# A minibinder against a Chitinophaga sigma factor

The binder covered a largely helical surface of a sigma-70 family RNA polymerase sigma factor from Chitinophaga, where aromatic rings and small alanines lay among charged side chains. The starting design, a 94-residue minibinder, met this surface with its second, third and fourth helices and a connecting loop. All structures and changes in binding described here were computed, not measured.

Target sequence: MLHLTDSELLELVKKGGESAFTILYNRYQPVMLTVARKKLLNHQEAEDIVQEIFTSFWQRRSHIPSGIPVKHYFLKAVHFQYAYKCRNNAVARKYEMHLWHTLQEECELHYLESKELGQQIHTAMQKISAPACRKIFELAYIEDKSCSEIATSLNICTQVVRNQTSRALKVLREELKLVV

Starting binder sequence: MTERQRERLERLRQLEELAFYILDKIFNDDGDDDIHGEFFDRFLLIVDDDDEDEVELFLFLTDVFEAARSGKITAEQARRLIAFRFSRARRRVQ

The two are predicted to dock like this:
């Protein structure tokens, strides 16, 4: 059974084959853990991410299409689960949804509220002491630049962009006293 | 338009189709507790593993679906947010 391809093992897993699942786990858990550890400072969080992915994969096995590139699927899962775990900024999510909702309604009765929110955010941004941090936040949320565009523009990696955005949002949360 | 741009636009088309499919499942509520897993699995099958714009899109859609499932936004509001976000994503490709 160890000689089987990923595609063959996946088909056995989809039929409830626990031995095939164990082989896929042993085949890919080490590289997934290595990738997760490079992204995370917390060793336990890296282990948790990998276990969550395999738990979900087993539970949903009947819904996984045949013939997928299993290794790439698992490595993408690590990447997106890491991003999800690191998106701990409730302020960022609420601001983005509020901004887009306001833009959808801006042509009617809420124009002044949108303008006031923008002014309040701009004023609070002036209290971010690190100019680079303030600039990154402005590019991301005011100028609507992607993380990749900001990273390229400032010659920094995307993780720095996300970290600086998180710092800025923490300051804004405190200054605007936003309800969680 | 380059072949890379064409591929990115096709991925965005597939992701938008997925997003509306998942949203319809949320509001039709047939008792499927599997909606988050289905979204995650199908999203991973479409995206490129190095595209940070697709990561941002994943996180946005997750927030929209959570707001929709909790009743914080209506189906119409969710559809407008999704459509607007994908329109923006397509402009960034060009």
């Amino acid at each position: 059974m160890l000689h089987l391809t990923d595609s063959e093992l996946l088909e056995l897993v989809k039929k409830g084959g626990e031995s095939a699942f164990t082989i896929l786990y042993n085949r890919y858990q080490p590289v997934m853990l290595t990738v997760a550890r490079k992204k995370l400072l917390n060793h336990q969080e890296a282990e948790d991410i990998v276990q969550e992915i395999f738990t979900s994969f087993w539970q949903r096995r009947s819904h996984i299409p045949s013939g997928i590139p299993v290794k790439h699927y698992f490595l993408k899962a690590v990447h997106f689960q890491y991003a999800y775990k690191c998106r701990n900024n409730a302020v960022a999510r609420k601001y983005e949804m509020h901004l887009w909702h306001t833009l959808q309604e801006e042509c009617e009765l809420h124009y002044l509220e949108s303008k006031e929110l923008g002014q309040q955010i701009h004023t609070a941004m002036q209290k971010i002491s690190a100019p680079a941090c303030r600039k990154i936040f402005e590019l991301a949320y005011i100028e609507d630049k992607s993380c990749s565009e900001i990273a390229t523009s400032l010659n920094i990696c995307t993780q720095v962009v996300r970290n600086q955005t998180s710092r800025a949002l923490k300051v804004l949360r405190e200054e605007l006293k936003l309800v969680v | 338009m380059t072949e890379r741009q064409r591929e990115r636009l096709e991925r965005l088309r597939q992701l938008e189709e997925l997003a509306f499919y998942i949203l319809d499942k949320i509001f039709n509520d047939d008792g499927d507790d599997d909606i988050h897993g289905e979204f995650f699995d199908r999203f991973l099958l479409i995206v490129d593993d190095d595209d940070e714009d697709e990561v941002e899109l994943f996180l946005f859609l997750t927030d929209v679906f959570e707001a929709a499932r909790s009743g914080k936004i209506t189906a119409e509001q969710a559809r407008r947010l999704i459509a607007f976000r994908f329109s923006r994503a397509r402009r960034r490709v060009q």

Each candidate was made from the current lead, initially the starting design, and compared with it. Mutated residues always belonged to the binder.

(1) F60->L + A67->L altered two residues on the fringe of the interface: F60 grazed target E96 and W100, and A67 grazed target M97. Predicted binding was essentially unchanged, and neither mutation was kept. L67 settled against target M97, while L60 only brushed M97 and W100. The added packing apparently counted for little.

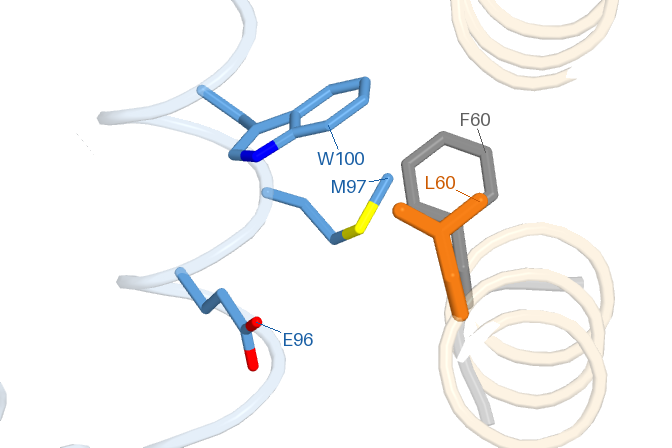
F60->L beside target E96, M97 and W100, with the old side chain in gray, the new one in orange and target residues in blue. These views use one predicted model apiece and draw its polar contacts as dashes; the text goes by what most predictions agree on, which may be fewer bonds.

(2) F43->H + D63->E replaced a ring resting on target F80 and an acid paired with target R93. The calculation was indifferent, so the current lead stayed. H43 still lay against F80, and E63 formed a salt bridge with target R87 instead. Each probably offered a fair substitute for the original interaction.

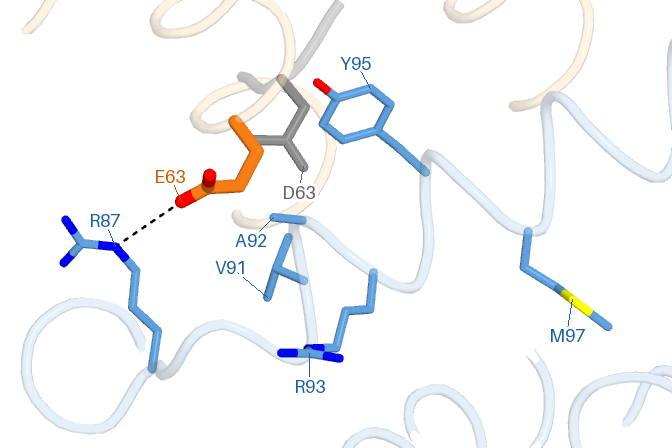
D63->E among target residues including R87, R93 and M97.

(3) L59->Y + V64->E changed a leucine packed against target A83 and Y84 and a valine just touching target M97. The result was a predicted loss. The binder shifted, Y59 retained only A83, E64 found no lasting partner, and binder D63 lost its salt bridge to target R93. Either the larger ring or the new charge could have disturbed the fit.

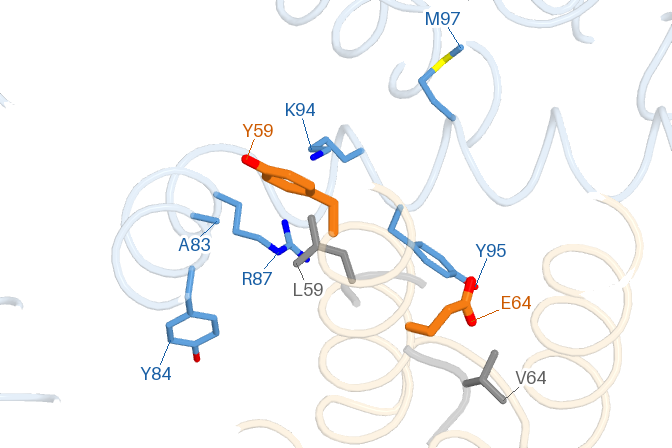
L59->Y + V64->E with target residues including A83, Y84 and M97.

(4) In L44->N + F84->M, the leucine had nestled among target Y73, K76, A77 and F80, and the phenylalanine had rested on target W100. The pair was strongly disfavored by the calculation. N44 gained a hydrogen bond to the Y73 backbone but lost A77 and F80, while M84 moved to target Q104. A polar amide may have suited the largely nonpolar site poorly, though losing W100 could also have mattered.

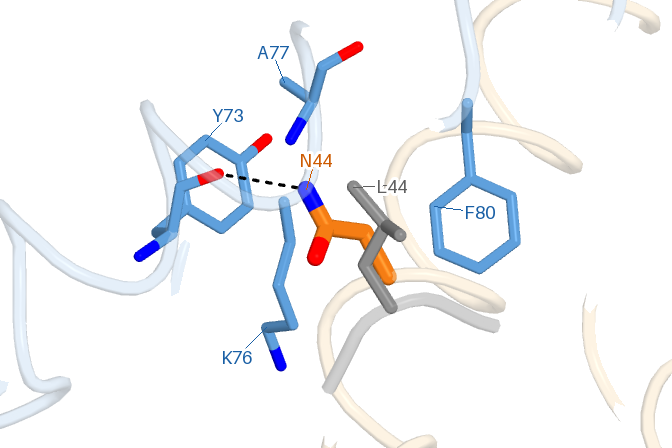
L44->N beside target Y73, K76, A77 and F80.

(5) L44->W + D63->V enlarged the same leucine and removed the acid paired with target R93. A large predicted loss followed. The binder could no longer be placed reliably, leaving no contacts to interpret. Tryptophan was plausibly too bulky for the site, but this candidate did not separate its effect from valine's.

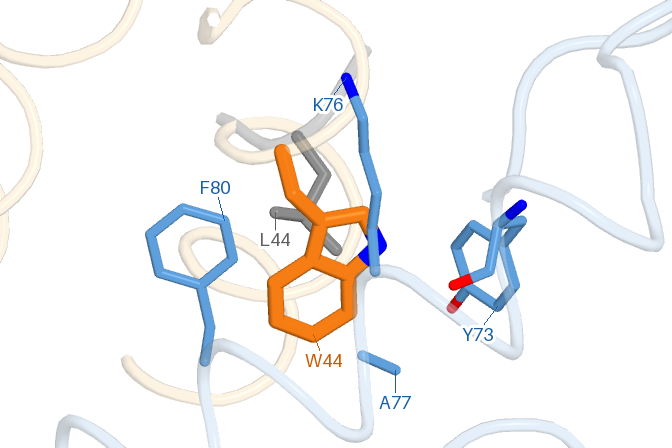
L44->W with target Y73, K76, A77 and F80.

(6) G37->A + Q77->E involved a glycine that skimmed target R60 and a glutamine with no steady partner. The predicted effect was negligible, and both were left behind. A37 packed against R60, but the binder shifted and its R88 stopped packing against target D144. These small changes may have offset each other.

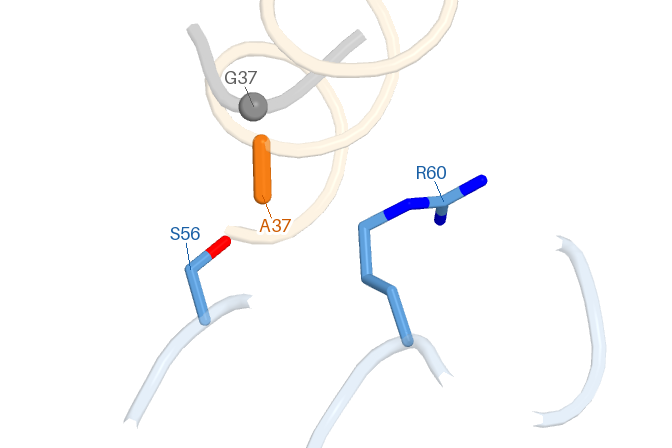
G37->A near target S56 and R60.

(7) D49->Y + F60->R replaced a loop aspartate lying against target K76 and the ring that grazed target E96 and W100. The combination was expected to hurt binding. Y49 packed against target L75 and K76, but R60 of the binder came close to target R87. Repulsion between the arginines may have outweighed the new packing.

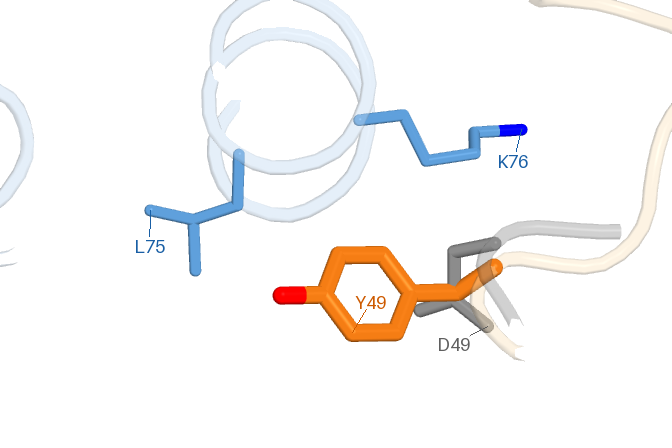
D49->Y beside target L75 and K76.

(8) L44->W + F60->M changed the leucine among target Y73, K76, A77 and F80, along with the lightly engaged ring near target W100. The calculation heavily disfavored it, and no reliable bound arrangement emerged. Because candidate 5 shared the tryptophan and behaved alike, crowding at binder position 44 was the likeliest explanation.

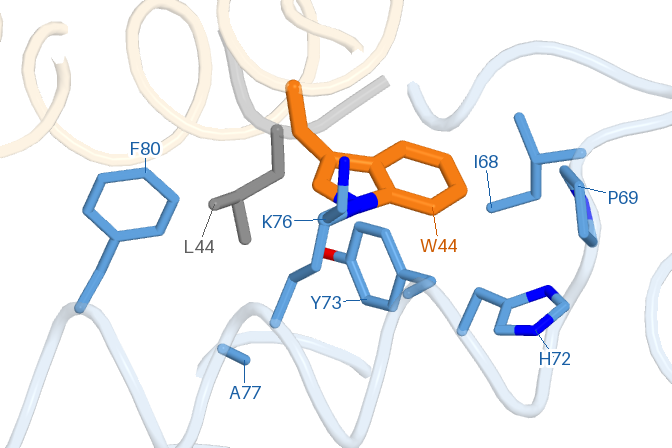
L44->W amid target residues including Y73, K76, A77 and F80.

(9) T62->V + D63->M made two neighbors nonpolar: T62 had packed against target Y84, and D63 had paired with target R93. This brought a predicted gain, and the candidate became the current lead. V62 kept Y84, while M63 reached target E96 and W100. The binder shifted, bringing its V64 and I73 onto target W100 and its F60 onto target L103. A broader hydrophobic cluster probably more than repaid the lost salt bridge, although neither mutation was tested alone.

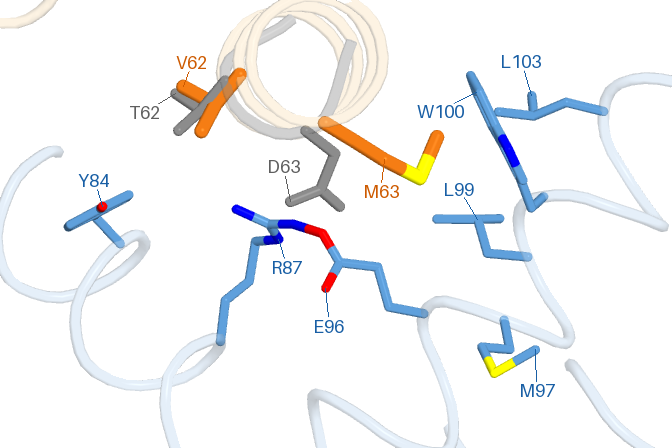
T62->V + D63->M with target residues including Y84, E96, W100 and L103.

(10) E54->Y + V55->T altered a glutamate at the edge of target F80 and a valine packed against target H79 and F80. The calculation favored the pair, and both joined the current lead. Y54 still only grazed F80, but T55 formed a hydrogen bond to H79. Binder D50 and F58 also gained packing against target F80 and Y84, respectively. Threonine may have suited the histidine by offering a hydroxyl in a shape similar to valine's, though its share of the gain was not isolated.

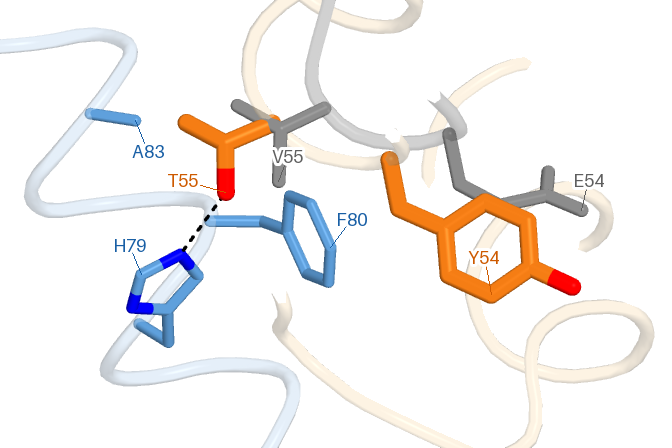
E54->Y + V55->T beside target H79, F80 and A83.

(11) L45->I + V47->M + R88->M spanned both ends of the interface. L45 had touched target P65, I68 and Y73, V47 had met target K76 and F80, and R88 by now paired with target E106. The predicted loss was large. I45 lost I68 and M88 had no steady partner, although M47 added packing against K76. The missing salt bridge and the altered branching at position 45 were both plausible causes.

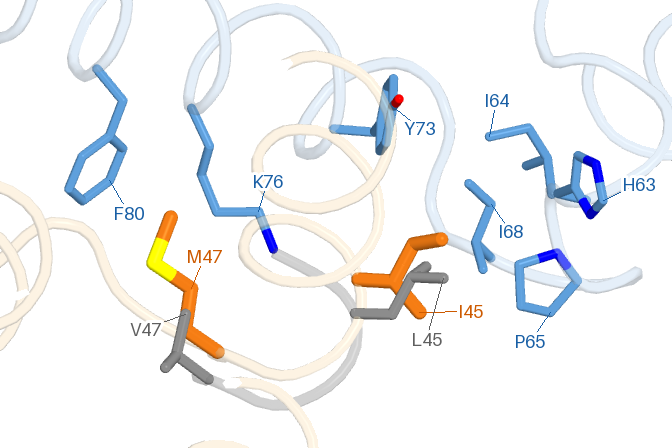
L45->I + V47->M among target residues including P65, I68, Y73, K76 and F80.

(12) E38->Q + L59->E + R88->N replaced residues that contacted target R60, A83 and E106, respectively. Together they were expected to hurt. The binder shifted, Q38 scarcely reached R60, and N88 made no lasting contact. E59 remained against A83, where a charge beside a methyl group was probably unwelcome. As in candidate 11, losing the E106 salt bridge may have contributed.

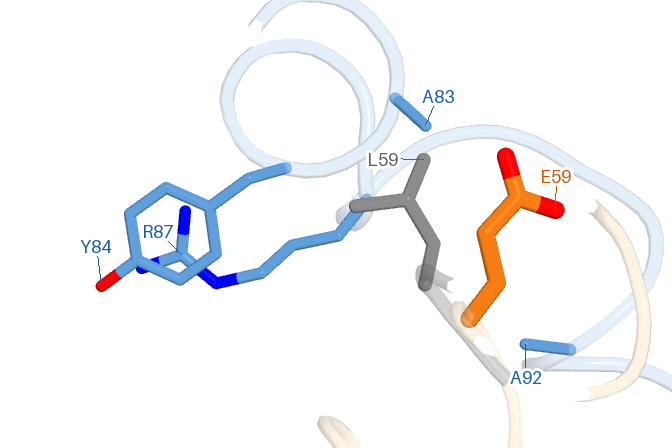
L59->E near target A83, Y84, R87 and A92.

(13) In E38->A + T55->P + L81->I, E38 had lain against target R60, T55 had hydrogen-bonded to target H79, and L81 had packed against target W100, L103 and Q104. The set was sharply disfavored by the calculation. A38 only brushed R60, and I81 traded W100 and Q104 for target C107. P55 packed against target H79 and F80 without the hydrogen bond, and binder D50 lost its hold on both. Disruption around either H79 or W100 could have been responsible.

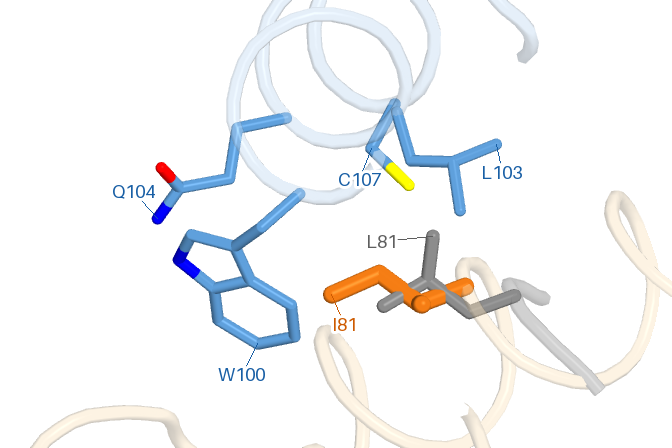
L81->I with target W100, L103, Q104 and C107.

(14) D32->S + F84->Y changed an aspartate with no steady partner and a ring packed against target L103, E106 and H110. Predicted binding held level, and the current lead was retained. S32 stayed unengaged, while Y84 lay against target T102 and E106 as the binder shifted. The site seemed to accept either aromatic ring.

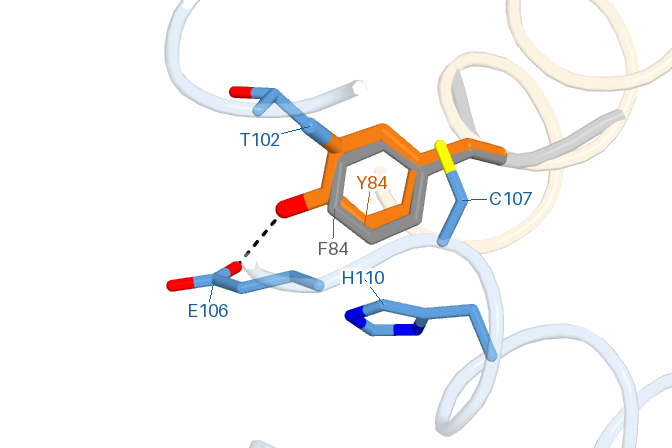
F84->Y near target T102, E106, C107 and H110, with the old binder laid onto the new pose.

(15) F40->D + M63->H replaced a ring packed against target A77, F80 and Q81 and the methionine on target W100. These mutations were expected to hurt greatly. H63 touched target E96 and W100, but D40 made no steady contact, and binder H36 and F58 both lost target Y84. Exchanging a packed ring for a short acid was the likelier cause, though histidine could have added to the loss.

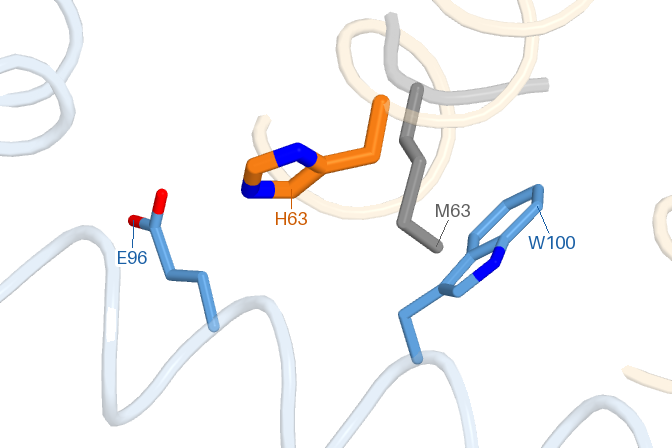
M63->H beside target E96 and W100.

(16) G37->K + D41->F concerned target R60, which G37 grazed and D41 held in a salt bridge. The calculation showed no clear preference, and the candidate was not adopted. K37 formed a salt bridge with target E52, and F41 packed against target R60, H63 and I64. The new interactions apparently just balanced those given up.

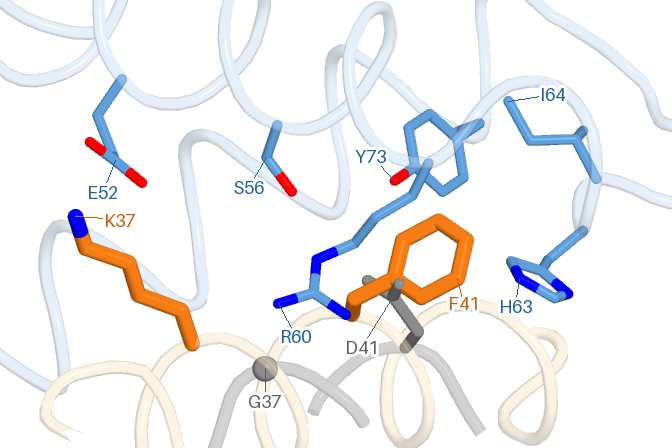
G37->K + D41->F with target residues including E52, R60, H63 and I64.

(17) G37->K + D41->F + L44->P repeated that pair near target R60 and also replaced the leucine among target Y73, K76, A77 and F80. The outcome was a predicted gain, and all three were kept. P44 retained Y73, K76 and A77, including the backbone hydrogen bond to K76, but no longer reached F80. F41 packed as in candidate 16 and added a backbone hydrogen bond to Y73, while K37 lay against target E52 without a salt bridge. Binder F40 left A77 and F80 for target Y84, which also gained a hydrogen bond with binder E66. Comparison with candidate 16 pointed to proline, at least alongside these two mutations. Its compact, nonpolar ring may have let the helix settle differently, without asparagine's polarity or tryptophan's bulk.

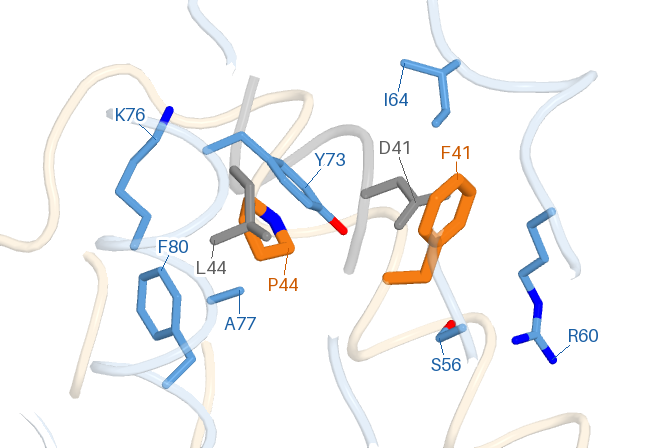
D41->F + L44->P among target residues including R60, I64, Y73, K76 and A77.

Candidate 17 was the best design overall, with a large predicted gain over the start and a confidently modelled interface. It carried G37->K + D41->F + L44->P + E54->Y + V55->T + T62->V + D63->M.

Final binder sequence: MTERQRERLERLRQLEELAFYILDKIFNDDGDDDIHKEFFFRFPLIVDDDDEDYTELFLFLVMVFEAARSGKITAEQARRLIAFRFSRARRRVQ

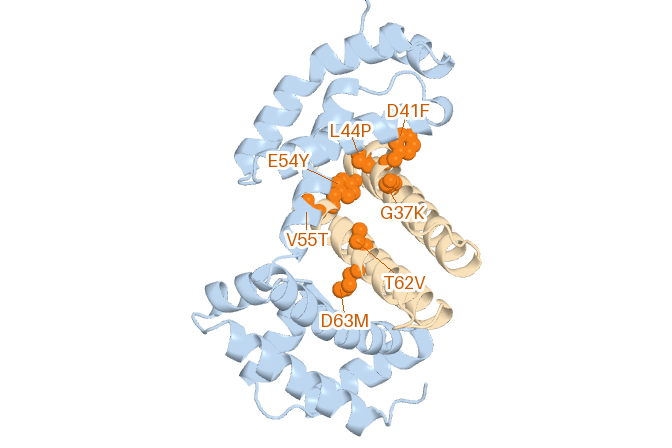
The final complex, with the target in pale blue, the binder in pale orange and side chains that differ from the start as orange spheres.

Against this target, the predictions favored nonpolar packing around the aromatic residues. On the binder's second helix, that meant a modestly sized nonpolar residue at 44 against target Y73, K76 and A77, best as proline together with K37 and F41. Rings at 40 and 43 and leucine at 45 flanked it. Farther along, the favored designs had leucine at 59 on target A83, nonpolar side chains at 62 and 63 on target Y84 and W100, leucine at 81 on W100, and an aromatic ring at 84. Polar groups appeared useful where they had partners, as with binder T55 at target H79 and binder R88 at target E106 and D144.

The calculation disfavored candidates with tryptophan or asparagine at binder position 44, an acid at 40 or 59, an arginine near target R87, or the loss of binder T55 or R88. Each of these came with other mutations, so the individual warnings remained inferences, firmest for excess bulk at position 44.